# Substitutions in a nanobody designed against holo-[acyl-carrier-protein] synthase

The target was holo-[acyl-carrier-protein] synthase from a Gammaproteobacteria bacterium.

Target sequence: MIAGMGVDLAEVSRFAILLSRFGYRAAEKILGVEERDQFSSASRQDVFIAKRWAVKEAFGKALGTGIAQGVTLPQIQVCYGSSGEPGLVFDGAAEQVLSARNIDRHYVSISDERLADGSTLVCAVVILERSS

Starting nanobody, numbered sequentially rather than by an antibody scheme: QVQLVESGGGLVQAGGSLRLSCAASRSLSGNYLMGWYRQAPGKQRELVADIDDDGSTKYADSVKGRFTIARDNAKNTAYLQMNSLKPEDTAVYYCNALSIDEAGEQLWGQGTQVTVSS

Backbone model:
């Protein structure tokens, strides 16, 4: 049974600005520990962080609360399976909320598109599911 | 919806001081950076100083030791104390807020003129 669904759009240029202004502190505020290692070696750090931000915001919308009530962006880490499929791992309040609501499955899709003006738009979708 | 309102600009003699204030019209949520940019005629806008919500600061080299940025999170206000002013500090000063929680959305103030005579 679907417990929630969220979609989020992110403009990559805003994250280039964040990286310029915050430096590595932007990564600390948005990314979990394992994601920060991957971020450090990414060829396009602005795209990397924009995609993760969009997924995490879509997750907050799927919960219905947004990123709130003790849930933070670093607690929601984007991971990839052996076939390249995106997924999520959770800790802290994010994990606790999912457990309390009997949410035991999630589905993630991410797409990006370079627009005619040269900007890049990211779209992320998160669906949350409970077995019963 | 949210507006940044600047005050404190004006005319001052070289060596003098001014204090700029920037207040958000309502509370800004989440992680955000407040700061000041300036633009002199015929020049590009440049960062002067910014301050994170935990008090971490960054300054342009040209103002280090003379300018101090501070913020009052309860009032959603940032302050720029400008000491030992030089004619080269003459510019329009803009307040800026940058939110991580709002996808890097920026808010800009209208600008306040600072003129340093020598």
């Amino acid at each position: 049974m679907i417990a929630g669904m969220g979609v989020d759009l992110a403009e990559v240029s805003r994250f280039a600005i964040l990286l310029s202004r915050f430096g590595y502190r932007a990564a600390e505020k948005i990314l979990g520990v394992e994601e920060r290692d991957q971020f450090s070696s990414a060829s396009r750090q602005d795209v990397f962080i924009a995609k993760r931000w969009a997924v995490k915001e879509a997750f907050g919308k799927a919960l219905g609360t947004g990123i709130a009530q003790g849930v933070t962006l670093p607690q929601i880490q984007v991971c990839y399976g052996s076939s390249g499929e995106p997924g999520l791992v959770f800790d802290g309040a994010a994990e606790q909320v999912l457990s309390a609501r009997n949410i035991d499955r999630h589905y993630v899709s991410i797409s990006d598109e370079r627009l005619a003006d040269g900007s890049t738009l990211v779209c992320a979708v998160v669906i949350l599911e409970r077995s019963s | 919806q949210v507006q940044l309102v600047e005050s404190g600009g004006g005319l001052v003699q070289a060596g003098g001081s001014l204090r700029l204030s920037c207040a958000a019209s309502r509370s800004l949520s989440g992680n955000y950076l407040m700061g000041w940019y300036r633009q002199a005629p015929g020049k590009q806008r440049e960062l002067v100083a910014d301050i994170d919500d935990d008090g971490s600061t960054k300054y342009a080299d040209s103002v280090k030791g003379r300018f101090t940025i501070a913020r009052d999170n309860a009032k959603n206000t940032a302050y720029l104390q400008m000491n030992s002013l030089k004619p080269e500090d003459t510019a329009v000063y803009y307040c800026n807020a940058l939110s991580i929680d709002e996808a890097g959305e920026q808010l800009w103030g209208q600008g306040t003129q600072v003129t340093v005579s020598s």

All structures and changes in binding described here were computed, not measured.

## Around the target's Arg21

The first variant paired D50E with N96G, which was predicted to compromise affinity for the target. In the starting design, binder Asp50 in CDR2 formed a salt bridge with target Arg21, and binder Asn96 in CDR3 hydrogen-bonded to the same arginine. Glutamate kept the charge but lengthened the side chain, while glycine removed the amide. Either could have disturbed the fit, but the variant could not be placed reliably on the target.

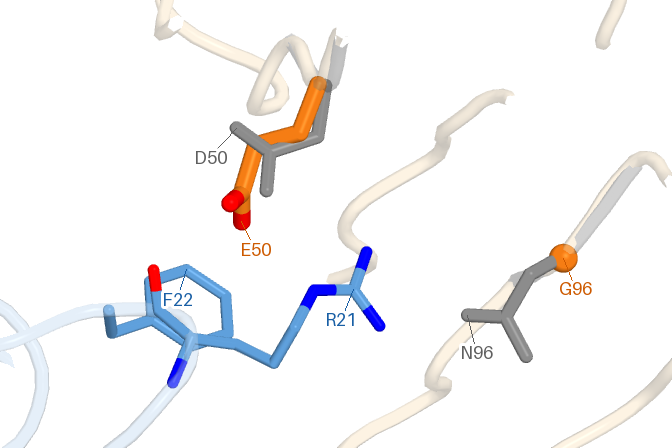
D50E and N96G laid onto the earlier pose beside target Arg21 and Phe22, with old side chains gray, new ones orange and target residues blue. In every panel, a dashed line is a polar contact in that particular model; a bond that most other predictions lack is treated as absent in the text.

In the modelling, D50F with D101L appeared to weaken binding too. Binder Asp101 in CDR3 had only grazed target Trp53 and Glu57, whereas phenylalanine at position 50 gave up the charge that paired with target Arg21. That made D50F the likelier cause, although there was no dependable structure to check.

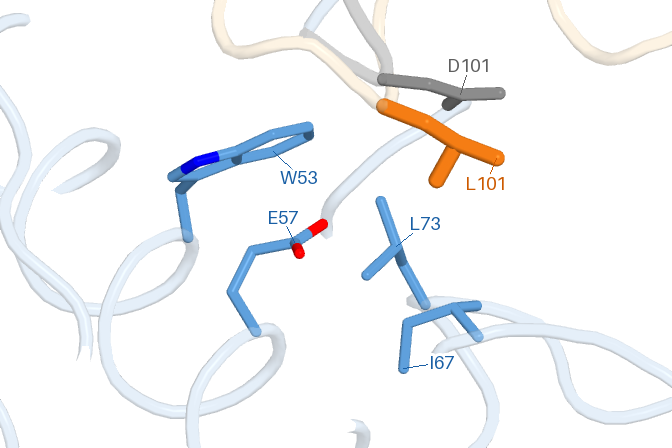
D101L with target Trp53, Glu57, Ile67 and Leu73.

## CDR3 and the hydrophobic surface

I100L with D101Y appeared inconsequential for predicted binding. Binder Ile100 had packed against target Phe22, Lys29 and Ile30, with a backbone hydrogen bond to target Trp53. Leucine kept the packing but lost that bond, while the new Tyr101 reached target Leu73. The gain may have offset the loss. Neither substitution was kept.

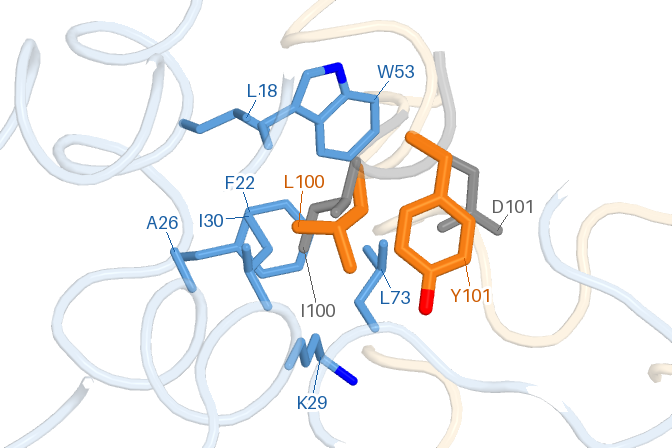
I100L and D101Y among target Phe22, Lys29, Ile30, Trp53 and Leu73.

With the starting design still the baseline, A103D lowered predicted affinity. The methyl group of binder Ala103 had rested against target Trp53. No reliable pose emerged, but a carboxylate is costly to strip of water and plausibly suited this aromatic neighbour poorly.

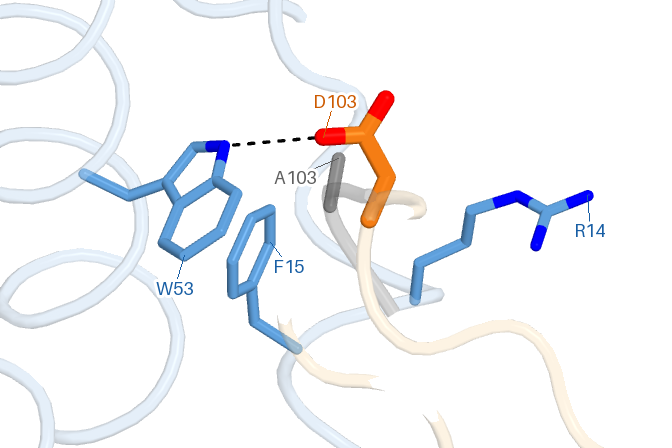
A103D beside target Arg14, Phe15 and Trp53.

For L98G, the affinity prediction was a decline from the baseline. Binder Leu98 had lain against target Ile17, Leu18, Arg21 and Phe22, a largely nonpolar stretch of helical surface. Glycine presumably left that patch uncovered and may have loosened CDR3, though the modelled complex was too uncertain to show this.

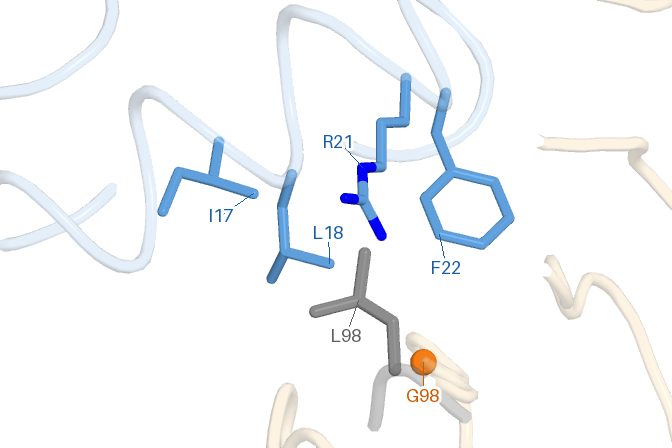
L98G with target Ile17, Leu18, Arg21 and Phe22.

If tested, L98I with D101A was expected to come out ahead of the baseline. Binder Ile98 kept the contacts with target Ile17, Leu18 and Arg21, though not Phe22, and binder Ala103 gained packing against target Phe15. Ala101 only brushed target Trp53, but it removed an acid from near target Glu57, perhaps easing repulsion. Their effects could not be separated, and both substitutions entered the baseline.

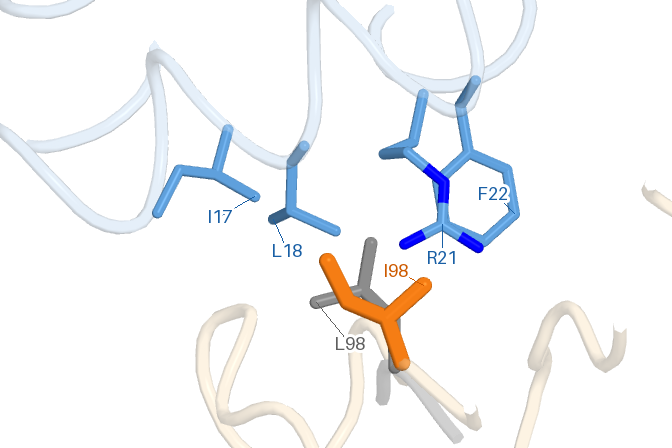
L98I against target Ile17, Leu18, Arg21 and Phe22.

## The basic helical face and its margins

The triple substitution L33F, D52R and N96F was predicted to compromise affinity severely. Binder Leu33 in CDR1 had packed against target Arg21 and Phe22, while binder Asp52 in CDR2 had touched Phe22 and formed salt bridges with target Arg25 and Lys29. The variant reversed that charge, added aromatic bulk and removed the hydrogen bond from binder Asn96 to Arg21. Without a trustworthy pose, repulsion, crowding and the lost bond all remained possible causes.

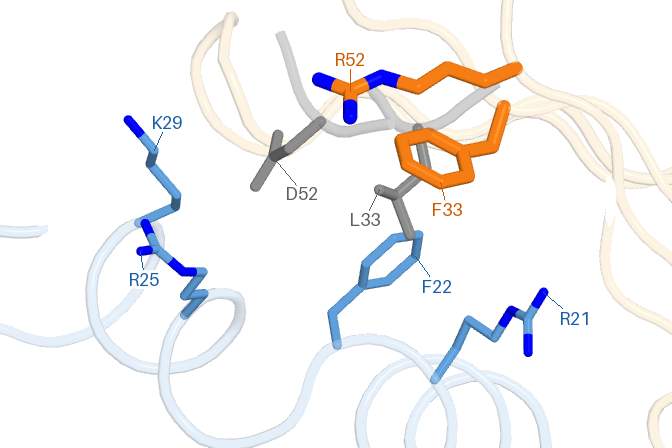
L33F and D52R near target Arg21, Phe22, Arg25 and Lys29.

By the calculations, S56I with A103G appeared to boost binding greatly, and the pair was carried forward. Binder Ser56 in CDR2 had hardly reached target Arg25, but isoleucine packed against it, plausibly exploiting the nonpolar part of the arginine. Binder Gly103 gave up alanine's packing and only skimmed target Arg14, Phe15 and Trp53.

Contacts also shifted elsewhere. The salt bridge from binder Asp52 to target Lys29 passed to binder Asp54, and binder Leu33 exchanged target Arg21 for Lys29. Binder Asp50 gained target Phe22, while binder Ile98 lost target Ile17. Some of the benefit may have come from this resettling.

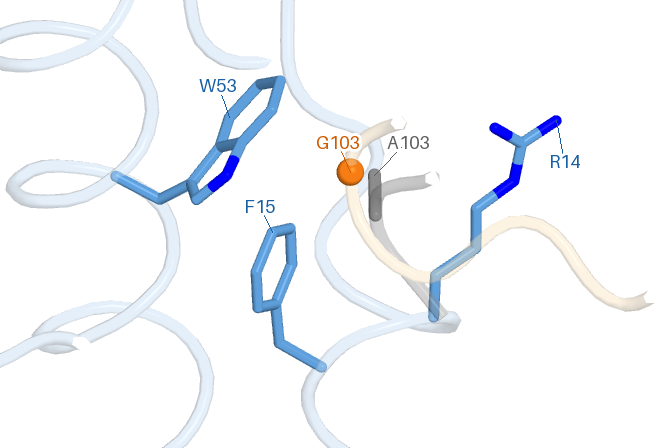
A103G beside target Arg14, Phe15 and Trp53.

L33D with D50Y appeared highly detrimental to predicted binding. The first put a charge where binder Leu33 had lain against target Phe22 and Lys29. The second removed the salt bridge from binder Asp50 to target Arg21. The variant had no convincing pose, like both earlier variants that replaced Asp50, although that residue was never changed alone.

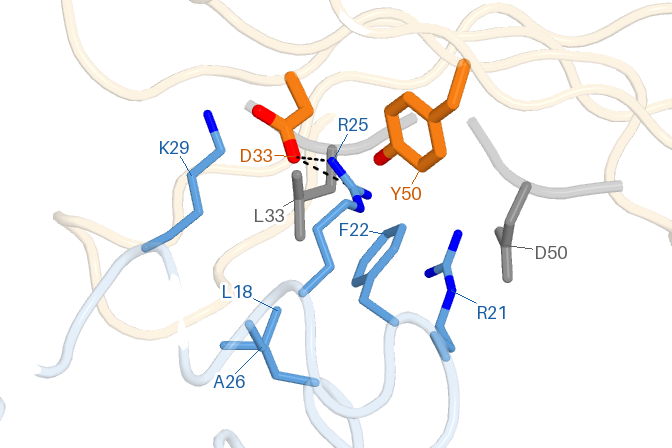
L33D and D50Y with target Arg21, Phe22, Arg25 and Lys29.

Relative to the baseline, D53I alone sharply lowered predicted affinity. Binder Asp53 in CDR2 had both packed against target Lys29 and formed a salt bridge with it, whereas isoleucine found no lasting target contact. Binder Leu33 also lost Lys29, and new packing between binder Ile98 and target Leu18 evidently did not compensate. This was the most direct evidence that the charge pair with Lys29 mattered.

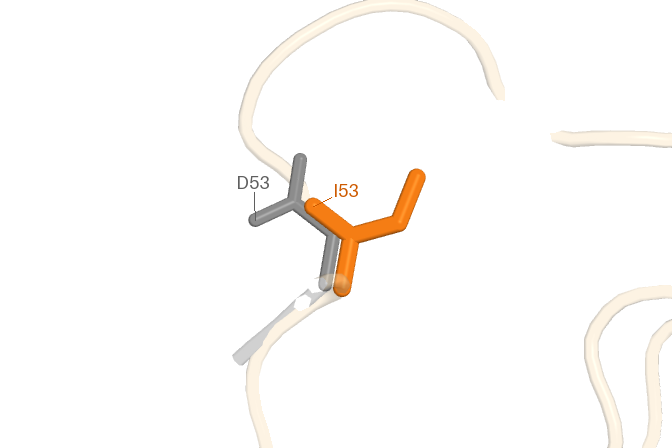
D53I with the old binder laid onto the new pose and no target residue close enough to draw.

For G103K with E105Y, the affinity forecast was a steep decline from the baseline, despite new contacts. Binder Lys103 formed a salt bridge with target Asp8, hydrogen-bonded to the backbone of target Leu9 and lay against target Trp53. Binder Tyr105 packed against target Arg14, which glutamate had only grazed. However, Lys103 also came close to the like charge of target Lys61, and binder Leu33 lost target Lys29. Repulsion or the cost of burying lysine may have outweighed the gains.

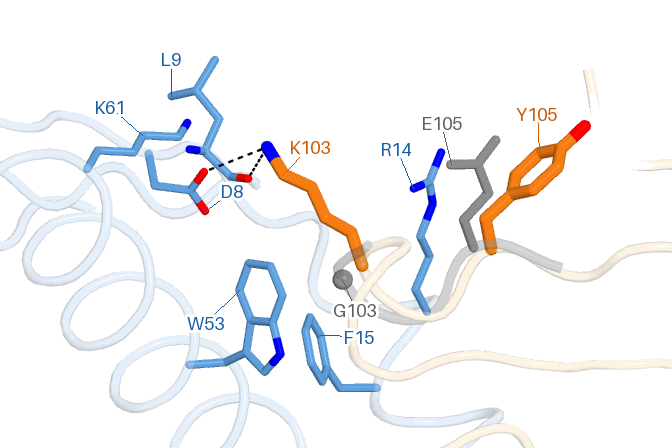
G103K and E105Y among target Asp8, Leu9, Arg14, Trp53 and Lys61.

## The loops around Phe22 and Lys29

L33G was expected to finish ahead of the baseline if tested, and it was kept. Binder Leu33 had packed against target Phe22 and Lys29, while glycine scarcely touched Phe22. Meanwhile, binder Ile98 gained packing against target Leu18 and Phe22. Removing the CDR1 side chain may therefore have let CDR3 settle onto the hydrophobic patch, a reading compatible with the poor predictions for variants containing L33F or L33D.

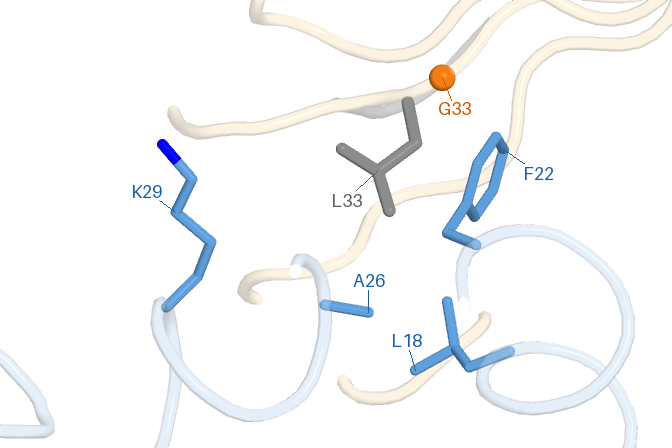
L33G near target Leu18, Phe22, Ala26 and Lys29.

The D52I substitution was predicted to spare affinity, and it was not adopted. Binder Asp52 had touched target Phe22 and formed a salt bridge with target Arg25, whereas isoleucine packed against both. Binder Tyr32 gained target Phe22, Ala26 and Lys29, while binder Asp54 lost its salt bridge to Lys29. Added packing seemed to balance the lost charge pairs, so position 52 did not strictly need an acid.

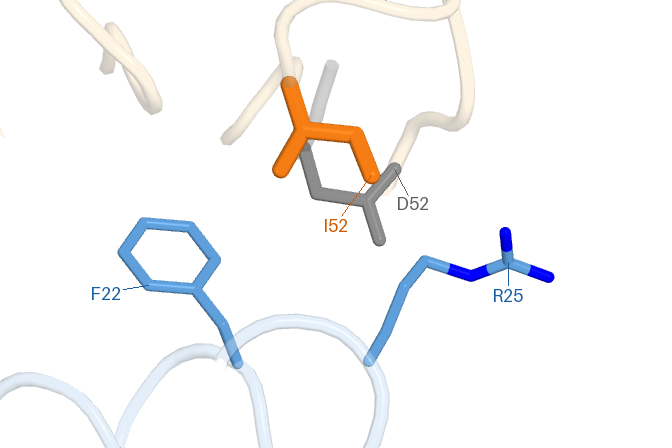
D52I against target Phe22 and Arg25.

As modelled, the combination of S29F, D53I and E105R appeared to compromise binding badly. Binder position 29 in CDR1 made no persistent target contact before or after, and binder Arg105, like the glutamate, only brushed target Arg14. This time binder Ile53 did pack against target Lys29, but it could not supply the salt bridge. Binder Leu47 gained target Arg21 as binder Lys58 lost its packing there, and binder Asp50 lost target Phe22. Given its earlier result alone, D53I was the leading suspect.

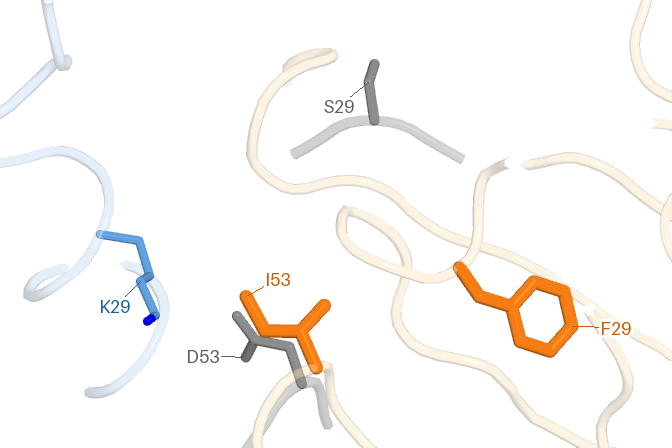
D53I and S29F with target Lys29.

S29F, N31V and E105R together appeared beneficial to predicted binding, and all three joined the baseline. Their own contacts did not explain this: binder Phe29 and Val31 had no stable target partner, Asn31's packing against target Lys29 was gone, and Arg105 still only grazed target Arg14. The gain may have been indirect, because neighbouring binder Tyr32 now packed against target Phe22 and Ala26 and hydrogen-bonded to the Ala26 backbone. The result also strengthened the case against D53I in the preceding variant.

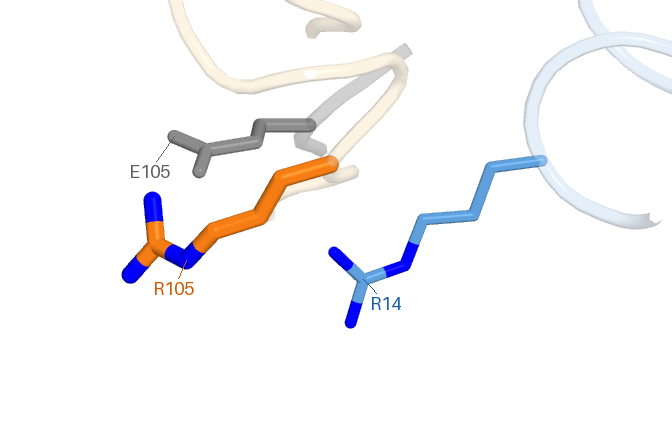
E105R beside target Arg14.

Against that baseline, I56D, N96E and I100W lowered predicted affinity by a large margin. Binder Asp56 traded packing for a salt bridge with target Arg25, and binder Glu96 traded a hydrogen bond for a salt bridge with target Arg21. Binder Trp100 kept target Lys29 and Ile30 and packed against Trp53 and Leu73, but lost Leu18 and the backbone hydrogen bond to Trp53.

Elsewhere, binder Gln106 lost its hydrogen bond to Arg21, and binder Arg105 drew near the like charge of target Arg14. No single substitution could be blamed, but the added salt bridges were apparently a poor exchange for the earlier fit.

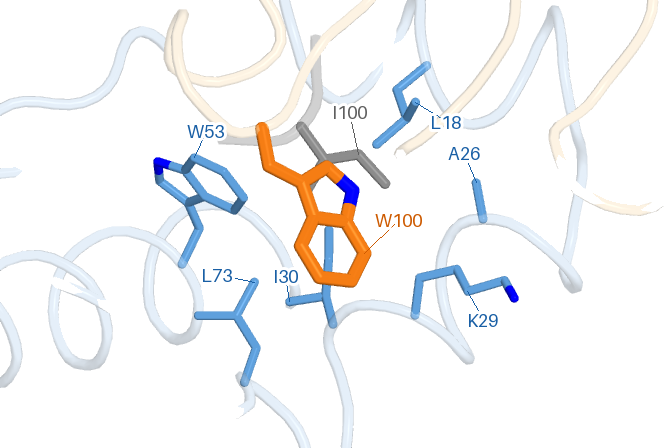
I100W among target Leu18, Lys29, Ile30, Trp53 and Leu73.

## The whole interface

The best design carried S29F, N31V, L33G, S56I, L98I, D101A, A103G and E105R. It was predicted to bind far better than the starting nanobody, with a confidently modelled interface.

Final sequence: QVQLVESGGGLVQAGGSLRLSCAASRSLFGVYGMGWYRQAPGKQRELVADIDDDGITKYADSVKGRFTIARDNAKNTAYLQMNSLKPEDTAVYYCNAISIAEGGRQLWGQGTQVTVSS

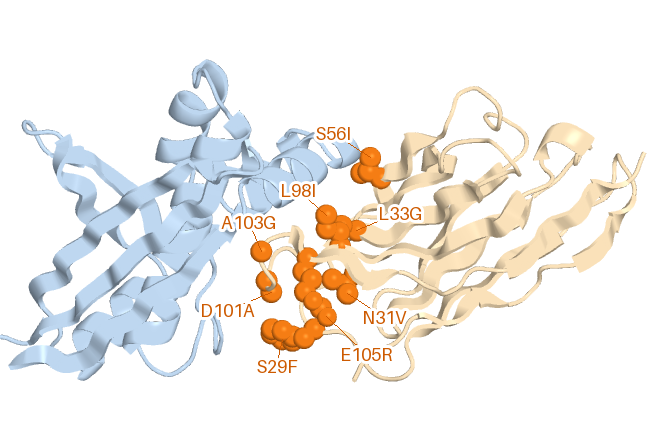
The final complex, with the target pale blue, the binder pale orange and side chains that differ from the start as orange spheres.

The predictions favored acidic and polar partners for the target's basic helical face. Target Arg21 was held by a salt bridge from binder Asp50 and hydrogen bonds from binder Tyr37, Asn96 and Gln106, with binder Lys58 alongside. Binder Asp52 and Asp54 paired with target Arg25, and binder Asp53 and Asp54 with target Lys29. The acid at 53 had the clearest support, whereas 52 tolerated isoleucine.

They also favored medium-sized aliphatic side chains on the binder: Ile98 against target Leu18 and Phe22, Ile100 against target Leu18, Lys29 and Ile30, and Ile56 along target Arg25. Binder Tyr32 added aromatic packing around target Phe22 and Ala26. Glycine was preferred to leucine at binder position 33, and small residues at 101 and 103 featured in improved variants, though only alongside other substitutions.

The binder changes that the predictions argued against most directly were losing the acid at 53, stripping the side chain from 98 and putting aspartate at 103. Combined substitutions also cautioned against replacing Asp50 or Asn96, putting a positive charge at 52 or 103, and adding aromatic bulk at 33 or 100.